The target is a DinB family protein from Bacillaceae.

Target sequence: MRTKDEILVQYASIDNILQSLLNLNDQIWFIPIQLDKWSTSEIVAHILFWDRFILERLLLLQSQKCLTKANINVDAFNRKSANYAKSGVVKDELIQQFKEARFNLIHFLEAFSEEDFSKIYMIQDKNQSLQDYMNAMVDHDNFHFNQITTFLIEKGHY

Starting binder: MRRRRASSEEAREAYRDLFEVATEIIASAARRGVADEEEIEREFSVENLERRFRERFGEARAERDFSYFSRSQLASLLDVAARAYYLLLNQ

Predicted structure:
């Protein structure tokens, strides 16, 4: 179980991968990492959309002092992010959007007290703390960046 | 105005207070039942965020702290806050 500070350090540890992605040619950026899998562009958009979603939920928590169930169709949400990656958005712009979303999320999380971070809320139909929820989100983040780095290593770009 | 670099503690204070104002914009709009799209856009504007920050923390704090915030970062935050408010309206 990561502490709040460990979560923030992990989430901030993206500079090397983002620099590699900025240097990546567009062909590699857009091709699927494997047959019937997302491209690097779609994975980055996926993480971006989920970072924004997390911040939305945190803003609601702080403004309303409680969380209600999110009415979200996960498959439709994931299709929307993947489609955004293919919408003509320029790579450098998508990466900049991700940097800004991650910066705001990290700084918002930093502002939570340790007490509030450990407090139990109804998050995604489960009674859990922000610490528990964010630990799962860091695992999700690690999974996707590992997909990207593995692919880039195979293509000789990492 | 010359741009100043925040200390680590000063930057934390600025961002904490910025996010507090952003959450109050959501709470205030909810209490007032703001539903008109143009009014929501005005509520979640950088201009309104700065105005409320200034009202709450004073001119000196606003001048200091807003020199550290990029406009694109503020716009990104407010876009997410507006989306959160639309989710609240649809409950």
């Amino acid at each position: 179980m990561r502490t709040k500070d460990e979560i923030l350090v992990q989430y901030a540890s993206i500079d090397n991968i983002l620099q590699s992605l900025l240097n990546l040619n567009d062909q590699i950026w857009f091709i699927p990492i494997q047959l019937d899998k997302w491209s690097t562009s779609e994975i980055v958009a996926h993480i971006l959309f989920w970072d924004r979603f997390i911040l939305e939920r945190l803003l609601l928590l702080q403004s309303q002092k409680c969380l209600t169930k999110a009415n979200i169709n996960v498959d439709a949400f994931n299709r929307k992010s993947a489609n955004y990656a293919k919408s003509g958005v320029v790579k450098d712009e998508l990466i900049q959007q991700f940097k800004e979303a991650r910066f705001n999320l990290i700084h918002f999380l930093e502002a939570f007290s340790e007490e509030d971070f450990s407090k139990i809320y109804m998050i995604q139909d489960k009674n859990q703390s922000l610490q528990d929820y964010m630990n799962a989100m860091v695992d999700h983040d690690n999974f996707h960046f590992n997909q990207i780095t593995t692919f880039l290593i195979e293509k000789g770009h990492y | 105005m010359r741009r100043r670099r925040a200390s680590s503690e000063e930057a934390r204070e600025a961002y904490r207070d910025l996010f507090e104002v952003a959450t109050e914009i959501i709470a205030s709009a909810a209490r007032r039942g703001v539903a008109d799209e143009e009014e929501i856009e005005r509520e979640f504007s950088v201009e309104n965020l700065e105005r409320r920050f200034r009202e709450r923390f004073g001119e000196a704090r606003a001048e200091r702290d807003f020199s550290y915030f990029s406009r694109s970062q503020l716009a990104s935050l407010l876009d997410v806050a507006a989306r959160a408010y639309y989710l609240l309206l649809n409950q």

All structures and binding outcomes described here come from computation, not measurement.

## Variant 1

Y15R+R16Q+I26Q alters the binder's first helix, where Y15 lies against target F103 and H107, R16 against A111, and I26 against L59 and S63. The predicted loss is large, and the starting binder remains the working design. No reliable pose emerges, perhaps because polar groups replace two side chains that cover hydrophobic surface.

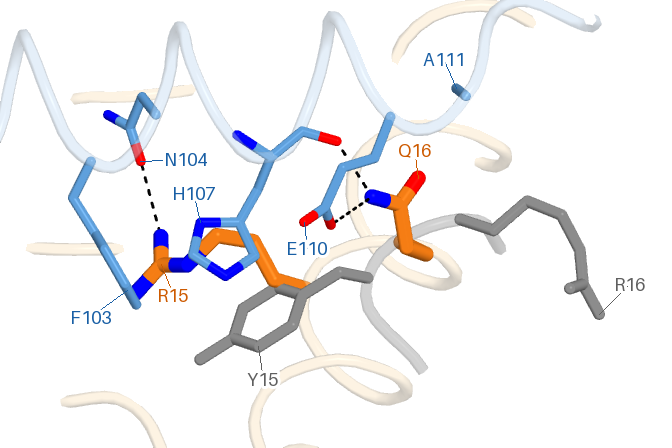
Y15R and R16Q near target F103, H107 and A111, with old side chains gray, new ones orange and target residues blue. Here and below, any dashes link polar atoms that lie close in one sampled model; only those that persist from model to model count as bonds in the text.

## Variant 2

Y15N+S72R replaces the same tyrosine and a helix 5 serine that hydrogen-bonds to target E100. Predicted affinity is essentially unchanged, and neither swap is kept. N15 touches only target H107, while R72 forms salt bridges with target E93 and E100. Either the new charge pairs offset the missing ring, or neither change matters much.

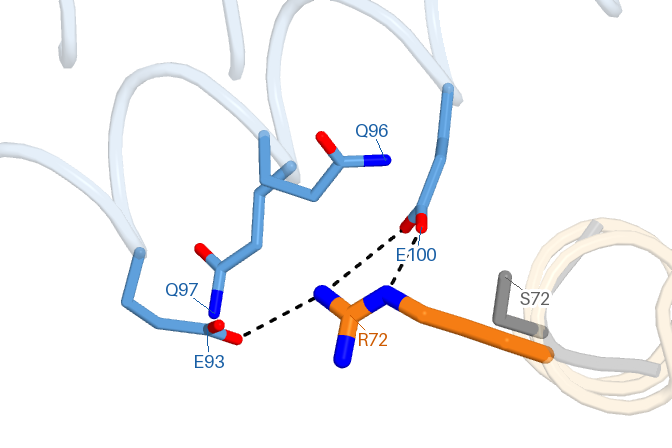
S72R beside target E93, Q96 and E100.

## Variant 3

Y15M+T23A+R83M changes Y15 along with T23, which contacts target L59, Q62, S63 and F108, and R83, which pairs with target E56 but sits near the like-charged R52. The set is expected to reduce affinity sharply. M15 keeps the tyrosine's partners, A23 gives up L59 and F108 but gains a backbone hydrogen bond to S63, and M83 lacks the salt bridge. No single swap can be blamed.

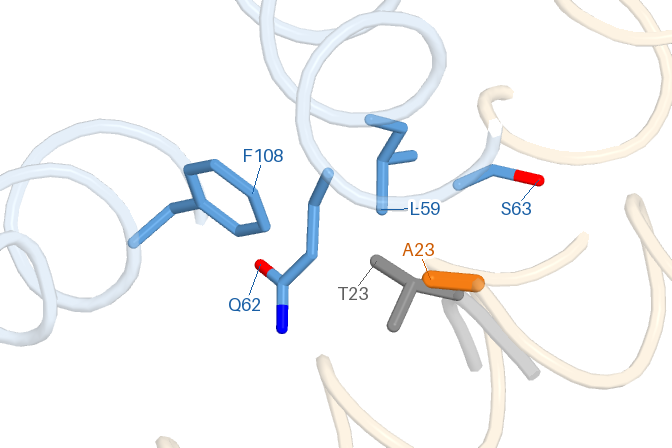
T23A among target L59, Q62, S63 and F108.

## Variant 4

In F19N+A30L+L77G, the best-connected binder residue is F19, set against target N104, H107 and F108. A30 only grazes target Q64, as L77 does L55 and N104. These swaps are predicted to destabilize the complex severely, leaving no credible pose. Losing the phenyl ring plausibly costs hydrophobic contact, and glycine may weaken helix 5.

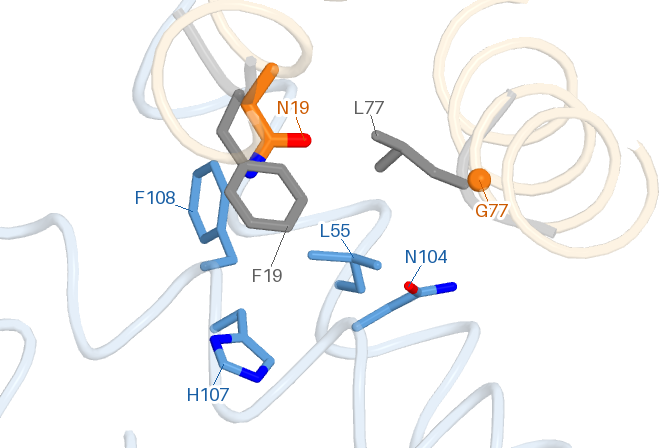
F19N and L77G with target L55, N104, H107 and F108.

## Variant 5

R5Y+Q73L replaces R5, which has no lasting target contact from the N-terminal loop, and Q73, which meets target F103 and makes a backbone hydrogen bond with N104. The result is a predicted gain, and this becomes the working design. Y5 settles against target L8, I106 and E110, and L73 against E100, F103 and N104. Both probably bury more nonpolar surface, though their shares cannot be separated.

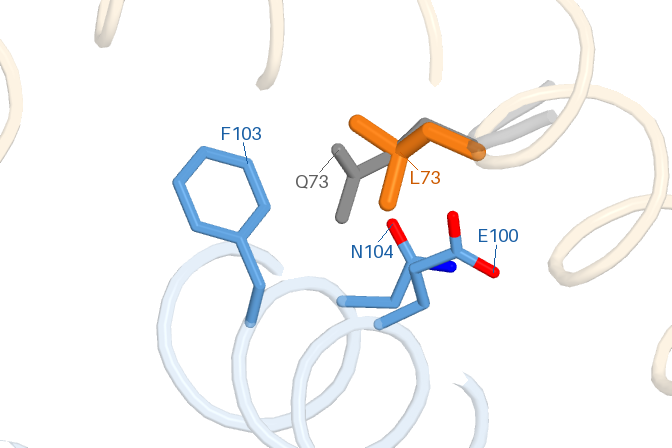
Q73L facing target E100, F103 and N104.

## Variant 6

I26Y+L73H+L88S changes the new L73, together with I26, next to target L59 and S63, and L88, next to target Q64. A large predicted loss follows. Y26 shifts to target L60, H73 stays near F103, and S88 loses steady contact. These sites may prefer aliphatic side chains to larger or more polar ones.

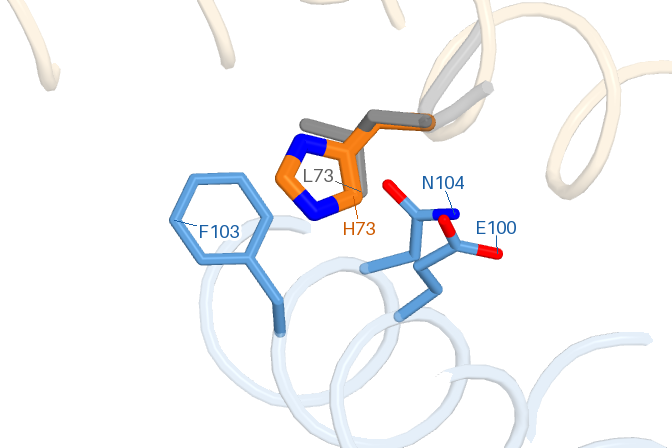
L73H with target E100, F103 and N104.

## Variant 7

R3H+Y15L+A27L involves R3, which brushes target V9, Y15 on target F103 and H107, and A27 beside target S63. Affinity is expected to fall steeply. H3 makes no lasting contact, and both leucines keep their predecessors' partners, so the local contacts explain little. Farther away, binder Y5 loses target L8 and E110, suggesting a subtle shift in fit.

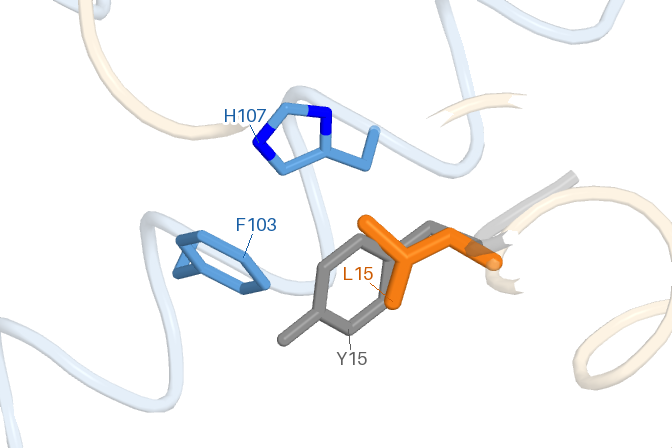
Y15L beside target F103 and H107.

## Variant 8

L73D+L87F replaces two helix 5 leucines, one against target E100, F103 and N104, the other just reaching target E56. The pair is predicted to destabilize the complex greatly. Although F87 finds target L60 and A70, D73 puts a negative charge close to E100. Repulsion and lost nonpolar contact are likely contributors.

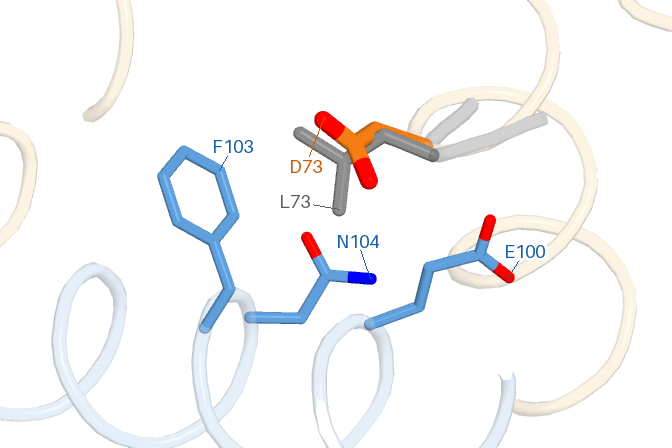
L73D near target E100, F103 and N104.

## Variant 9

F19L+A27Y+L88W shrinks the residue facing target N104, H107 and F108 and enlarges those beside S63 and Q64. The predicted loss is substantial. L19 retains only F108, the two new rings find no additional partners, and binder Y5 leaves its patch. Hydrophobicity alone may be insufficient at position 19, where a flat ring spans more surface.

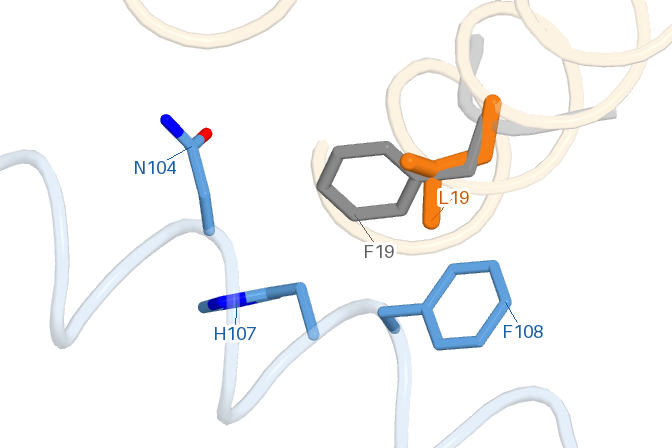
F19L with target N104, H107 and F108.

## Variant 10

F19N+S76L+L77Q changes F19 again, along with S76, which skims target E100, A101 and N104, and L77, which skims L55 and N104. This combination is expected to reduce affinity markedly. N19 and Q77 both hydrogen-bond to target N104, and L76 reaches R52 and A101, but position 19 loses H107. The new polar bonds apparently cannot replace the nonpolar packing.

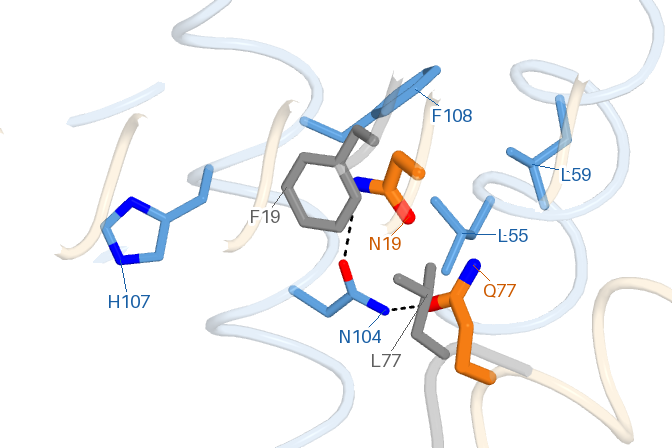
F19N and L77Q among target L55, L59, N104, H107 and F108.

## Variant 11

R2L+A6P+L87K alters two loop residues with no steady target contact, plus L87 at the fringe of target E56. The swaps are expected to enhance affinity, and all three enter the working design. L2 nestles among target I14, K99, R102 and F103, and K87 forms a salt bridge with E56. A new hydrophobic anchor and a charge pair could both help, while P6, still without a partner, may stiffen the loop.

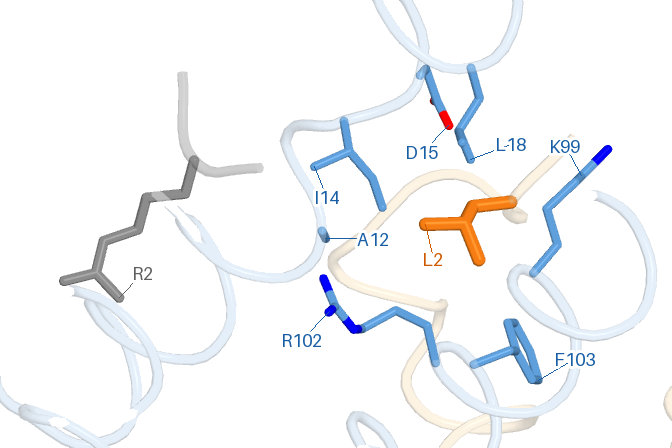
R2L near target I14, K99, R102 and F103, with the old binder laid onto the new pose.

## Variant 12

Y15L+V80E pairs the leucine swap opposite target F103 and H107 with a change to V80, which rests on target R52, L55, E56 and L59. A heavy loss is predicted. L15 keeps both partners, and E80 forms a salt bridge with R52, but it loses L59 and sits near the like-charged E56. Charge seems ill suited to this partly hydrophobic site, although Y15L may also contribute.

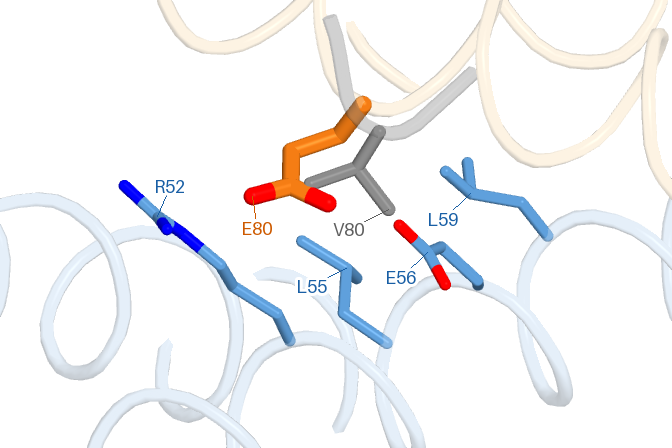
V80E among target R52, L55, E56 and L59.

## Variant 13

T23Y+I26Q changes neighbors on helix 1 that both contact target L59 and S63, with T23 also reaching Q62 and F108. The complex is predicted to be far less stable, and no dependable pose is found. Tyrosine may be too bulky for the threonine's space, while glutamine would cover L59 less well than isoleucine.

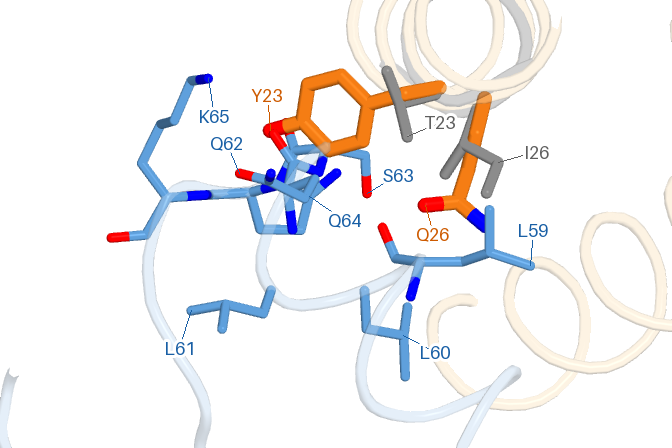
T23Y and I26Q near target L59, Q62 and S63, with the variant laid onto the earlier design's pose.

## Variant 14

A27H+S76Q enlarges two small residues that make only glancing contact, A27 with target S63 and Q64, and S76 with E100, A101 and N104. Expected affinity drops considerably. H27 hydrogen-bonds to the backbone of target S63, and Q76 to R52 and the Q97 backbone. However, binder Y5 and L73 shed contacts, so the added bulk may disturb the wider fit.

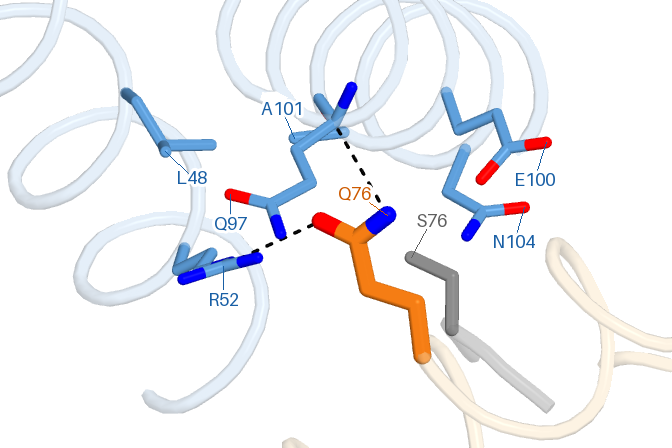
S76Q with target R52, Q97, E100 and A101.

## Variant 15

L2M+A84N replaces L2, lodged among target I14, K99, R102 and F103, and A84, which faces target E56 and L60. The outcome is a large predicted loss. With no trustworthy pose, the cause is uncertain. Methionine may fit the leucine's site poorly, or asparagine may be too large and polar beside L60.

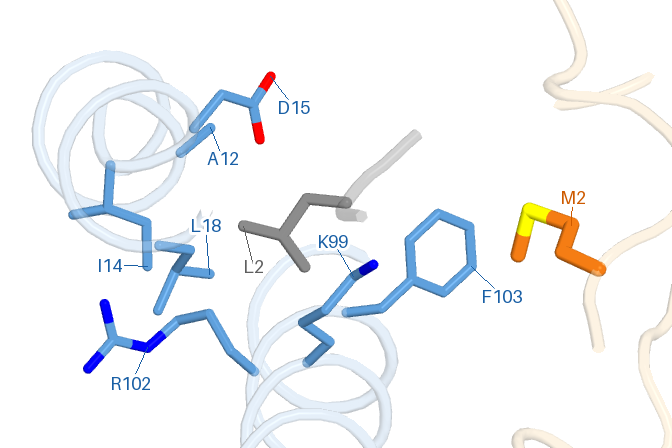
L2M near target I14, K99, R102 and F103, with the variant laid onto the earlier design's pose.

## Variant 16

L2Y+A84E puts a ring in place of the leucine by target I14, and an acid in place of the alanine by E56 and L60. It is predicted to destabilize the complex strongly. The binder adopts a different pose, with Y2 hydrogen-bonded to target E100 and E84 to Q64. The original arrangement may lack room for the ring, or disfavor a carboxylate near E56.

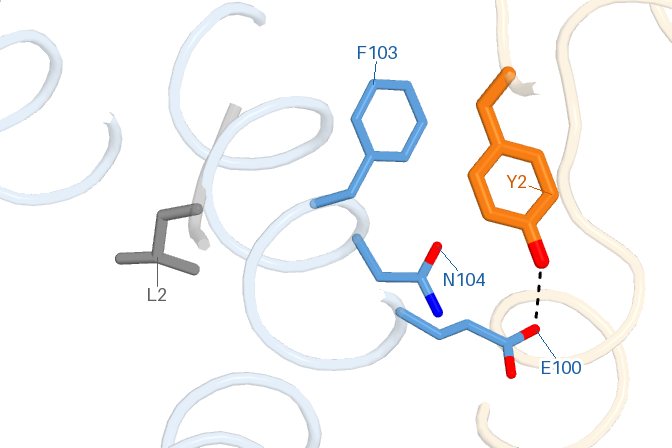
L2Y with target E100, F103 and N104, the old binder laid onto the new pose.

## Variant 17

R3S+V80T changes R3, now against target F103, and V80, on target R52, L55, E56 and L59. Expected affinity holds about level, so the working design stands. S3 hydrogen-bonds to target D15, and T80 keeps every partner except R52. Threonine, unlike glutamate, is uncharged and shaped like valine, which probably explains the tolerance.

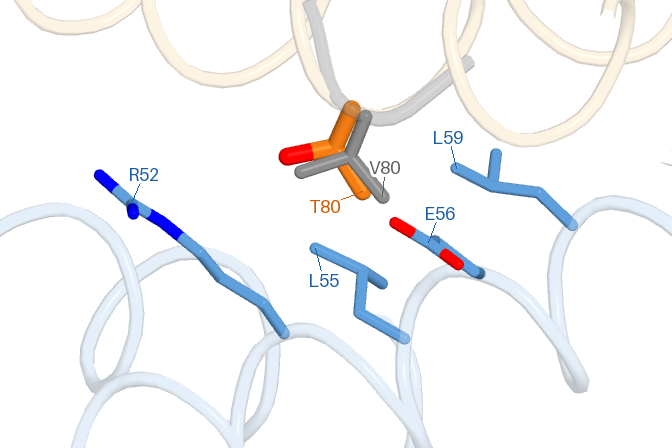
V80T among target R52, L55, E56 and L59.

## Variant 18

T23A+R83N shortens T23, in contact with target L59, Q62, S63 and F108, and replaces R83, which now lies near target R52 without its salt bridge to E56. The pair is predicted to stabilize the complex and is carried forward. A23 makes a backbone hydrogen bond with target S63, N83 only brushes E56, and binder Y5 and S7 gain hydrogen bonds to target D5 and E110, respectively.

Relief of repulsion from R52 is a plausible reason, now that binder K87 pairs with E56. Variant 3 also combined T23A with removal of this arginine, but it lacked K87 and carried Y15M, so the benefit appears to depend on context.

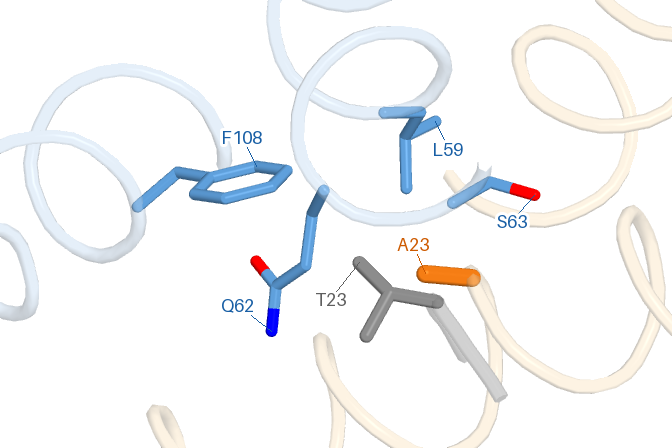
T23A beside target L59, Q62, S63 and F108.

## What the target favors

The best design overall carries R2L+R5Y+A6P+T23A+Q73L+R83N+L87K. It has a confidently modelled interface and a large predicted gain over the start.

Final binder: MLRRYPSSEEAREAYRDLFEVAAEIIASAARRGVADEEEIEREFSVENLERRFRERFGEARAERDFSYFSRSLLASLLDVAANAYYKLLNQ

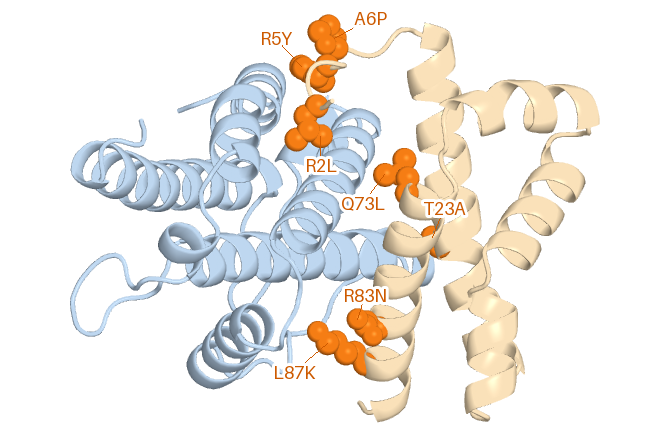
The final complex, with the target pale blue, the binder pale orange and changed side chains as orange spheres.

The predictions favor nonpolar coverage around target F103, H107 and F108, supplied by an aromatic ring at binder position 19 and leucine at 73. Y15 joins them, though one variant tolerates asparagine there. The N-terminal loop extends the interface, with L2 by target I14 and Y5 by L8 and I106.

Along target L55, L59, L60 and S63, the favored binder residues are aliphatic or compact: isoleucine at 26, alanine at 23, 27 and 84, and valine or threonine at 80. Binder L88 rests by target Q64. Lysine at 87 complements target E56, while a neutral residue at 83 avoids repelling R52.

The predictions argue against acids at binder positions 73, 80 and 84, bulk at 23, 27 and 76, and trading nonpolar packing for extra hydrogen bonds. Because the swaps always come in groups, each preference remains an inference.